User: Which surface of this ADP-ribosyltransferase does my 82-residue minibinder cover?

Target: MNGPYFHGGVDGLNPGDLLIPGQRKHHDGCPWCEARAKGEAHLGMDGPSQVEGIYFTTDRLYAKHYASLYGAGDLYRVTPVGDVQRSEEDSYDTWVAPTARVEAVVERAVRLTHKERRRLAREWEAADRRKLQELRRAR

Starting binder: SALPRWVIKSFAMKLMLKFMDSGITPEEAERIKEEVEKEFLEFLSSEEEKEEVRKSLEEFVEKAKEYIERGEPEEFFEAMLS

Structure prediction before any mutation:
């Protein structure tokens, strides 16, 4: 496992702080949010993530995208703490650990630029294609 | 069969990018749904599985449209992309 590792998420942390799992919003009346609260699949979808932990990736732009979803969350460089597991939830290479330490604040109040969004779209399509190829081989 | 989470995230990403360009409409959401269907259904082995996926994507798109019309797409993207 070679870094650097990135995590986009909650705003306001500083170097030395630990990231705490489980900070997801719940929206009443949303079938996916309700299924997540119950740990169930919903109508042809996998259920919500069942793994408690801090997700991280070596892809800085992908982590930056997640920071932007927090309504101007922050992008951190992190060191995972505890046992690391590979995640199957993404087309990108991602991992989860029980917690992670903030090593640096890469960017606060993240918003993606138009250039970054176009780059993200291209890279995400490539990751999806790779994942589909993996699934075809596994059949 | 359930949609894998990464497929849901791919669809949500496409909707999010279009919404941020201020161009998403119900018609565009349907076109993106069809694009996702075309890309992912070829890896399913039976017409029964394909039809279940189509129904799930249809329900997913209808819910996405509700969030877009409410002006709350961040809530949808958080649920789908996490």

Advisor: It covers a largely helical surface and the neighboring loops. Binder helix 1 lies across the target's His65, Trp124 and Asp128, helix 2 meets Leu132 and Arg136, and helices 3 and 4 gather around Trp32. All structures and outcomes here are computed predictions, untested by experiment.

User: Call the best design so far the parent. Is the binder replacement Phe43Ile predicted to improve on it?

Advisor: Yes, it is a predicted improvement and becomes the parent. On helix 2, phenylalanine rests against the target's Leu132 and Arg136, whereas isoleucine meets Leu132 and Leu135. A smaller, branched hydrocarbon may fit these leucines better. Binder Leu3 also reaches target Leu135, and hydrogen bonds appear from binder Trp6 and Glu39 to target Ser91 and Arg136, respectively.

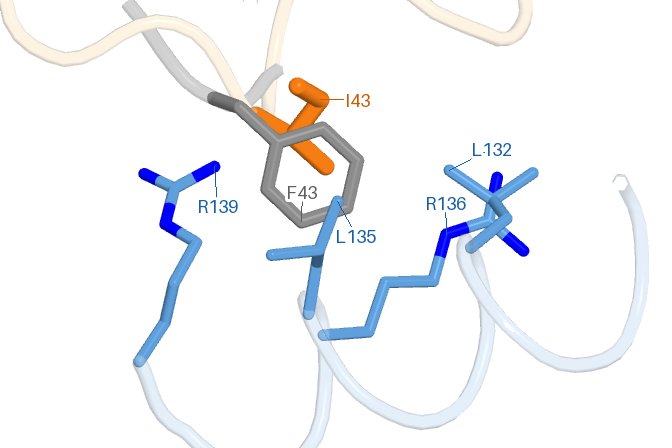
Phe43Ile is overlaid on the new pose, with the old side chain gray, the new one orange, and target Leu132, Leu135, Arg136 and Arg139 blue. Only one of the repeated predictions is pictured each time, with dashes for its possible hydrogen bonds; only those that persist from model to model count as bonds in the text.

User: Imagine the parent with only Trp6His changed. How does its affinity compare?

Advisor: Predicted affinity is far lower. This helix 1 tryptophan spreads over the target's Glu89, Asp90, Lys131, Leu132 and Leu135 and hydrogen-bonds to Ser91. Histidine loses that bond and the contacts with Asp90 and both leucines, probably because its ring is too small to span the site.

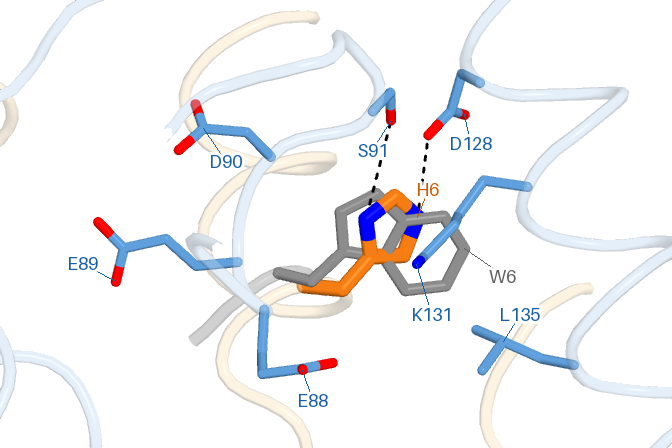
Trp6His is shown with target Glu89, Asp90, Ser91, Lys131 and Leu135.

User: Good or bad for binding: Ile43Glu?

Advisor: Bad, by prediction. Glutamate still touches the target's Leu132 and forms a salt bridge with Arg136, but gives up Leu135. The contacts gained elsewhere with isoleucine disappear too, suggesting that nonpolar packing is worth more here than a charge pair.

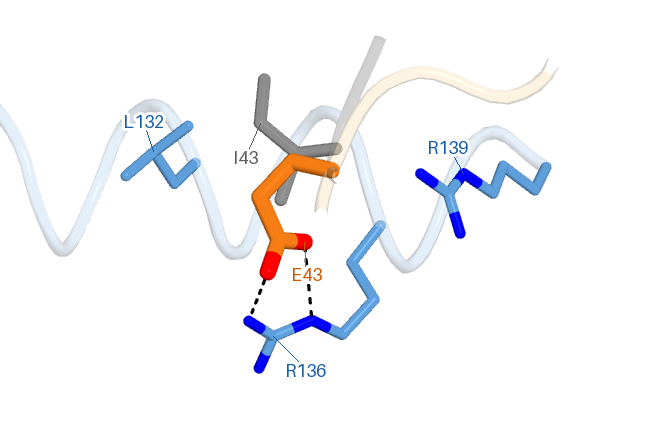
Ile43Glu is overlaid on the new pose beside target Leu132, Arg136 and Arg139.

User: Is Asp21Leu expected to beat the parent?

Advisor: Yes, it is predicted to bind better, and it carries forward. Aspartate on helix 1 only grazes the target's His114, while leucine settles against His114, Arg117 and Arg118. Arginine has a hydrocarbon stretch beneath its charged tip, which may explain why a nonpolar residue suits this basic patch.

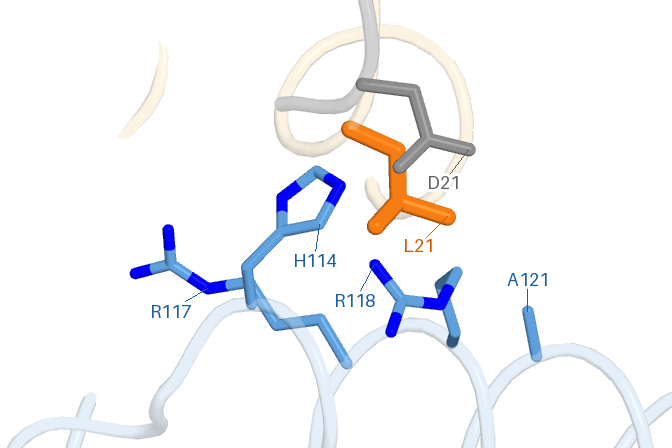
Asp21Leu appears with target His114, Arg117, Arg118 and Ala121.

User: How does affinity compare if the only difference is Glu78Asp?

Advisor: Modelled affinity is roughly unchanged, so the parent stays. Glutamate on helix 4 makes marginal contact with the target's His27. The shorter aspartate forms a backbone hydrogen bond with it, to no evident advantage.

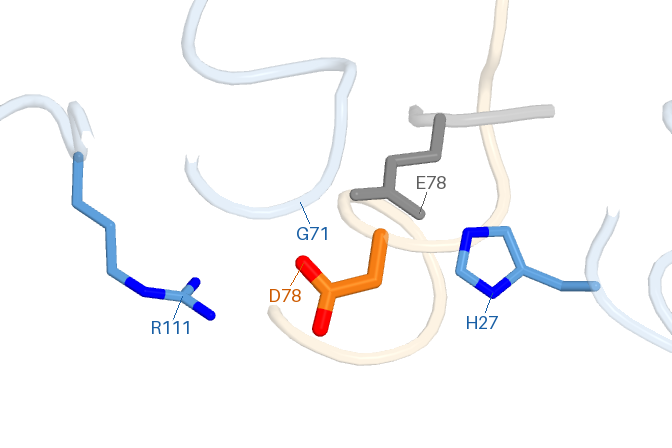
Glu78Asp is overlaid on the new pose near target His27, Gly71 and Arg111.

User: Is Glu42Ser good or bad for binding?

Advisor: Very bad, according to the prediction. In the parent, this helix 2 glutamate forms a salt bridge with the target's Arg136. Serine is short and uncharged, so losing that pairing is a plausible cause, but the design cannot be placed reliably enough to read its contacts.

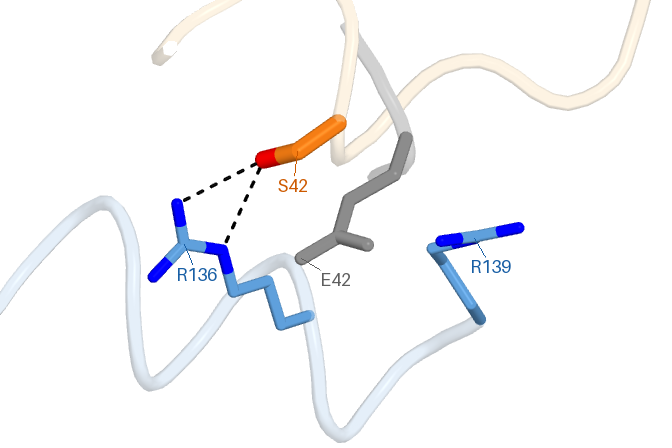
Glu42Ser is drawn with target Arg136 and Arg139.

User: Does Glu66Leu improve on the parent?

Advisor: No, the two are predicted to be about equal. Glutamate on helix 3 has no consistent target contact, and leucine merely brushes the target's Pro31. New contacts elsewhere, including binder Arg5 against target Gly44, bring no clear benefit, so the glutamate stays.

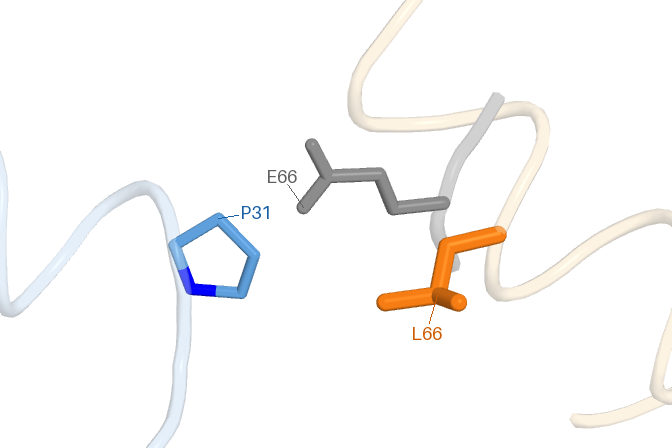
Glu66Leu is shown beside target Pro31.

User: Suppose a design differs from the parent only by Ala2Lys. What happens to affinity?

Advisor: It is predicted to fall sharply. Alanine, at the start of helix 1, sits against the target's Glu88. Lysine might seem a natural partner for that acid, yet no dependable binding arrangement emerges. Crowding by the longer side chain is possible, though there are no contacts to confirm it.

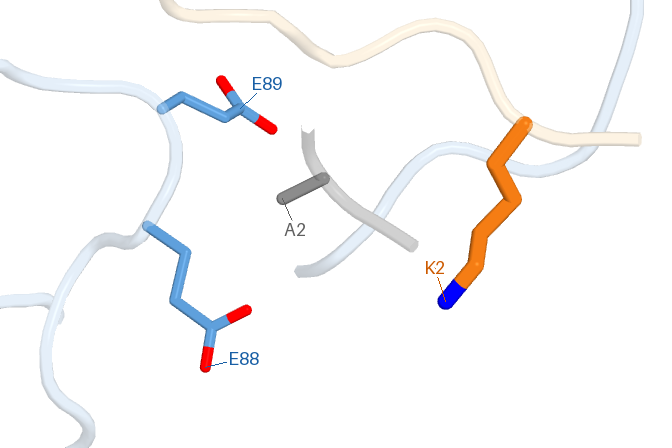
Ala2Lys is laid onto the parent's pose near target Glu88 and Glu89.

User: Good or bad: Lys63Phe?

Advisor: Bad, with a large predicted loss. Lysine on helix 3 lies against the target's Trp32, and phenylalanine adds Cys30 and Pro31. However, binder Ala2, Leu3 and Trp6 lose their respective contacts with target Glu88, Leu135 and Glu89, and binder Glu39 approaches the like-charged target Glu125. The rigid ring may gain local packing by shifting the whole binder.

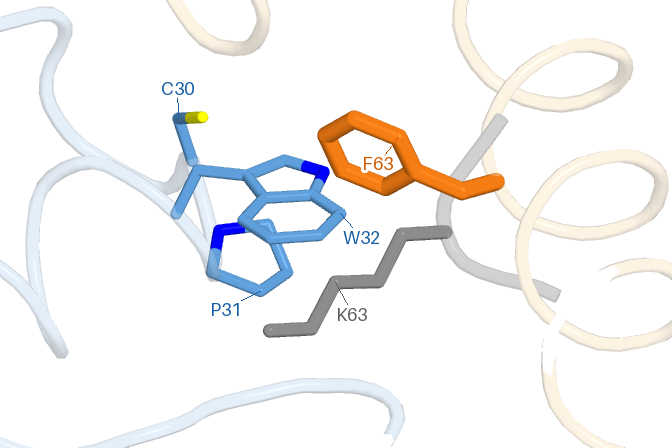
Lys63Phe appears with target Cys30, Pro31 and Trp32.

User: Is Lys63Met predicted to be an improvement on the parent?

Advisor: No, it comes out roughly equal, and lysine stays. Methionine keeps the target's Trp32 and adds Pro31. Meanwhile, binder Ala79 gains target Cys30 and binder Phe77 loses target Leu69. A flexible chain, charged or not, seems easier to accommodate here than a ring.

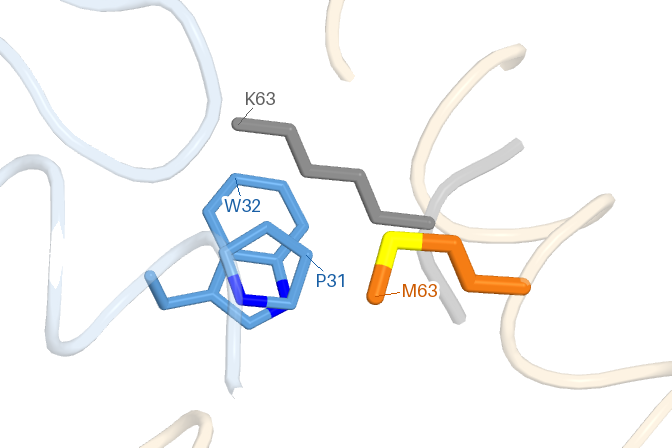
Lys63Met is drawn beside target Pro31 and Trp32.

User: With Glu42Trp alone, how does affinity compare?

Advisor: Computed affinity is lower than the parent's. Tryptophan trades the salt bridge for packing against the target's Leu132, Leu135, Arg136 and Arg139. Binder Leu3, Glu39 and Ile43 all lose contacts in that same patch, so its bulk may compete with theirs.

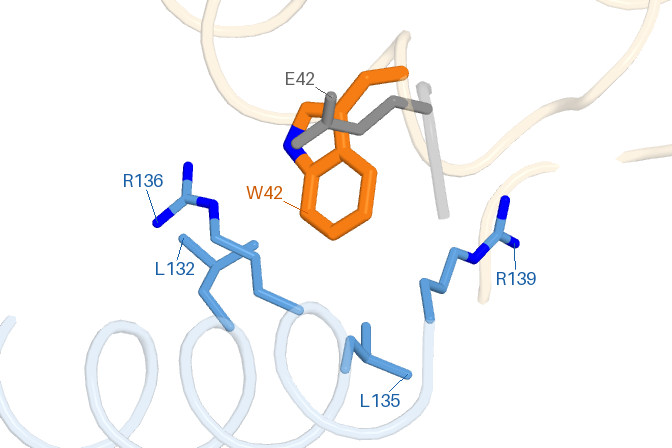
Glu42Trp is shown with target Leu132, Leu135, Arg136 and Arg139.

User: Is Ile8Thr good or bad for binding?

Advisor: Neither, in the prediction, so the parent is unchanged. Isoleucine on helix 1 touches the target's Leu43 and Met45, while the smaller, more polar threonine keeps only Leu43. That methionine contact appears dispensable.

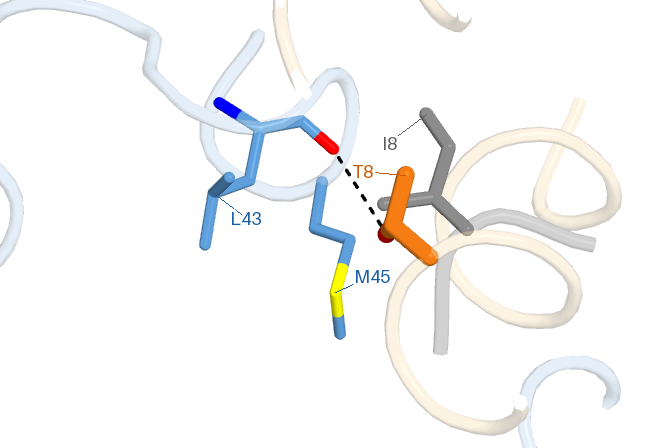
Ile8Thr appears beside target Leu43 and Met45.

User: Does Glu42His do better than the parent?

Advisor: No, it is a predicted step backward. The salt bridge to the target's Arg136 goes, and histidine only skims Leu132. Its mostly neutral ring is probably a poor substitute for an acid facing arginine.

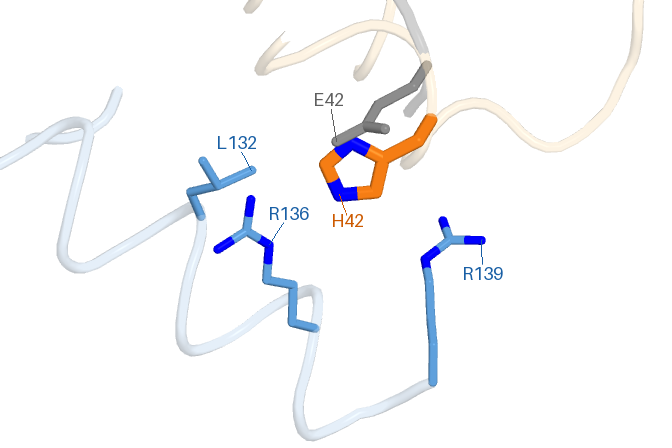
Glu42His is drawn with target Leu132, Arg136 and Arg139.

User: Picture the parent with just Glu42Asp. Where does its affinity stand?

Advisor: Far lower, as modelled. Aspartate keeps the salt bridge with target Arg136, but binder Met13 loses target His65 and binder Ile43 loses target Leu135. Charge alone is evidently insufficient. The shorter acid may pull the binder out of position, although the contacts do not fully explain so large a drop.

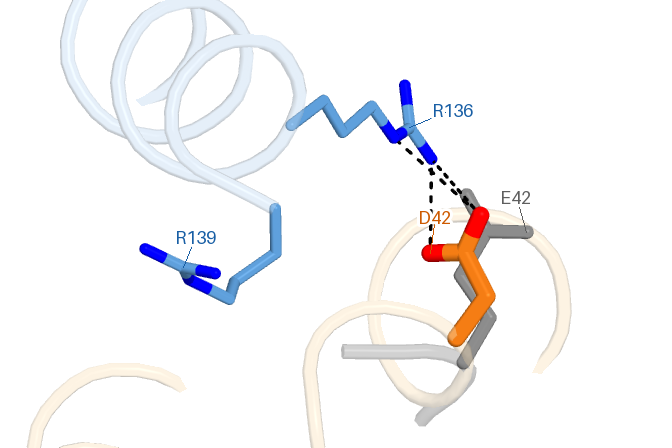
Glu42Asp is shown beside target Arg136 and Arg139.

User: Good or bad for binding: Glu59Asp?

Advisor: Neither, as predicted binding is about the same, and the replacement is not kept. Neither acid makes a lasting target contact from this helix 3 position, so shortening it probably leaves the interface alone.

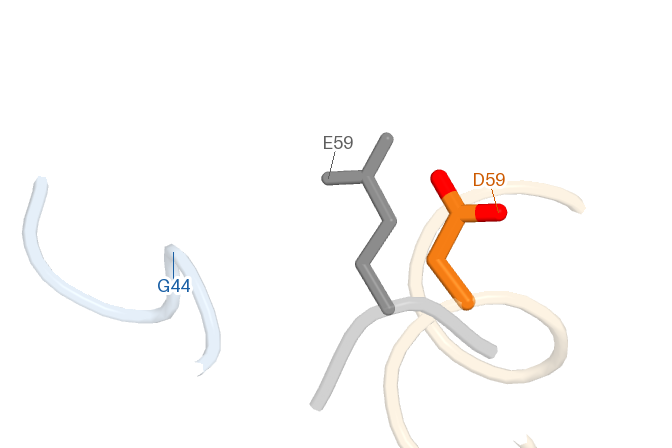
Glu59Asp appears with target Gly44.

User: Is Met16Arg predicted to improve on the parent?

Advisor: Yes, and this design becomes the parent. Methionine on helix 1 hardly reaches the target's His65, whereas arginine hydrogen-bonds to it and lies against both His65 and Leu69. A long chain with a polar tip seems to suit this mixed surface. Binder Lys14 and Leu17 also gain target Trp124, and Lys14 forms a salt bridge with target Asp128, though binder Leu21, Ile43 and Phe77 give up some packing.

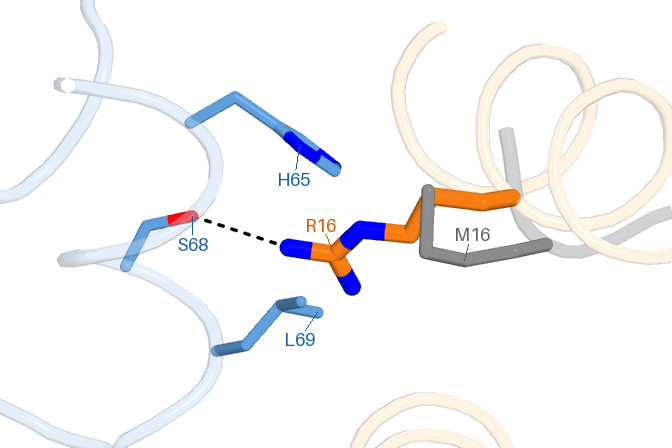
Met16Arg is drawn with target His65, Ser68 and Leu69.

User: If Met13Gln is the only change from that parent, how does affinity compare?

Advisor: Expected affinity is lower, so methionine stays. Both side chains reach from helix 1 to the target's His65 and Trp124, and glutamine adds a hydrogen bond to His65. However, binder Lys14 loses target Trp124, binder Leu21 loses target Ala121, and binder Ile43 shifts from target Arg136 to Leu132. The new bond may not repay the cost of burying a polar amide.

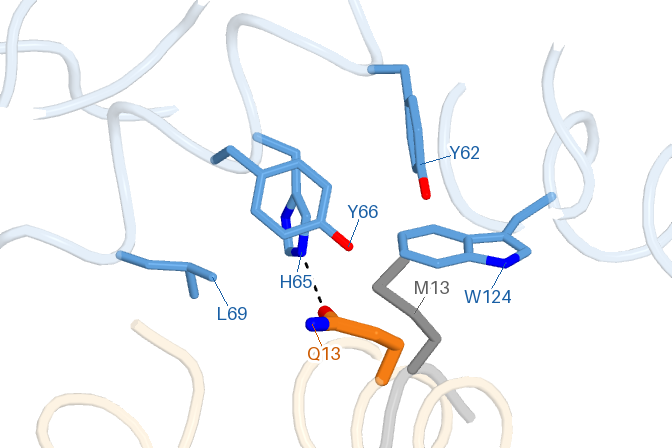
Met13Gln is shown among target Tyr62, His65, Tyr66, Leu69 and Trp124.

User: Which design is best overall?

Advisor: The one carrying Met16Arg/Asp21Leu/Phe43Ile. It is predicted to bind far better than the start, and its interface is modelled with confidence.

Final binder: SALPRWVIKSFAMKLRLKFMLSGITPEEAERIKEEVEKEFLEILSSEEEKEEVRKSLEEFVEKAKEYIERGEPEEFFEAMLS

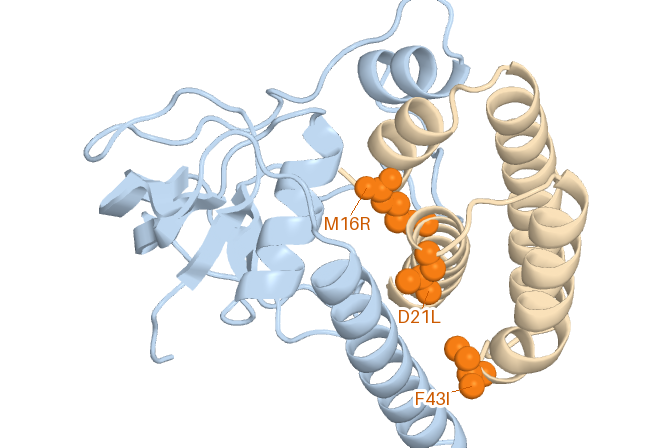
The whole final complex shows the target in pale blue and the binder in pale orange, with the Met16Arg/Asp21Leu/Phe43Ile side chains as orange spheres.

User: What does this target want from a binder?

Advisor: The predictions favor an interface carried mainly by helices 1 and 2. On helix 1, they favor a large aromatic at position 6, spanning the target's Glu89 loop and Leu135, and a nonpolar methionine at 13 against target Trp124. Arginine at 16 supplies packing and a hydrogen bond to target His65, while leucine at 21 lies along target Arg117 and Arg118.

On helix 2, they favor glutamate at 42, apparently for both its charge and its reach toward target Arg136, and a branched hydrocarbon at 43 near target Leu135. Binder positions 8, 59, 66 and 78 tolerate the replacements tried, and 63 accepts either lysine or methionine.

The predictions disfavor lysine in place of the small alanine at binder position 2, histidine at 6, glutamine at 13, glutamate at 43, phenylalanine at 63 and every alternative tried at 42. An added local contact can come with weaker predicted binding when packing elsewhere is lost, so each replacement is best judged across the whole interface.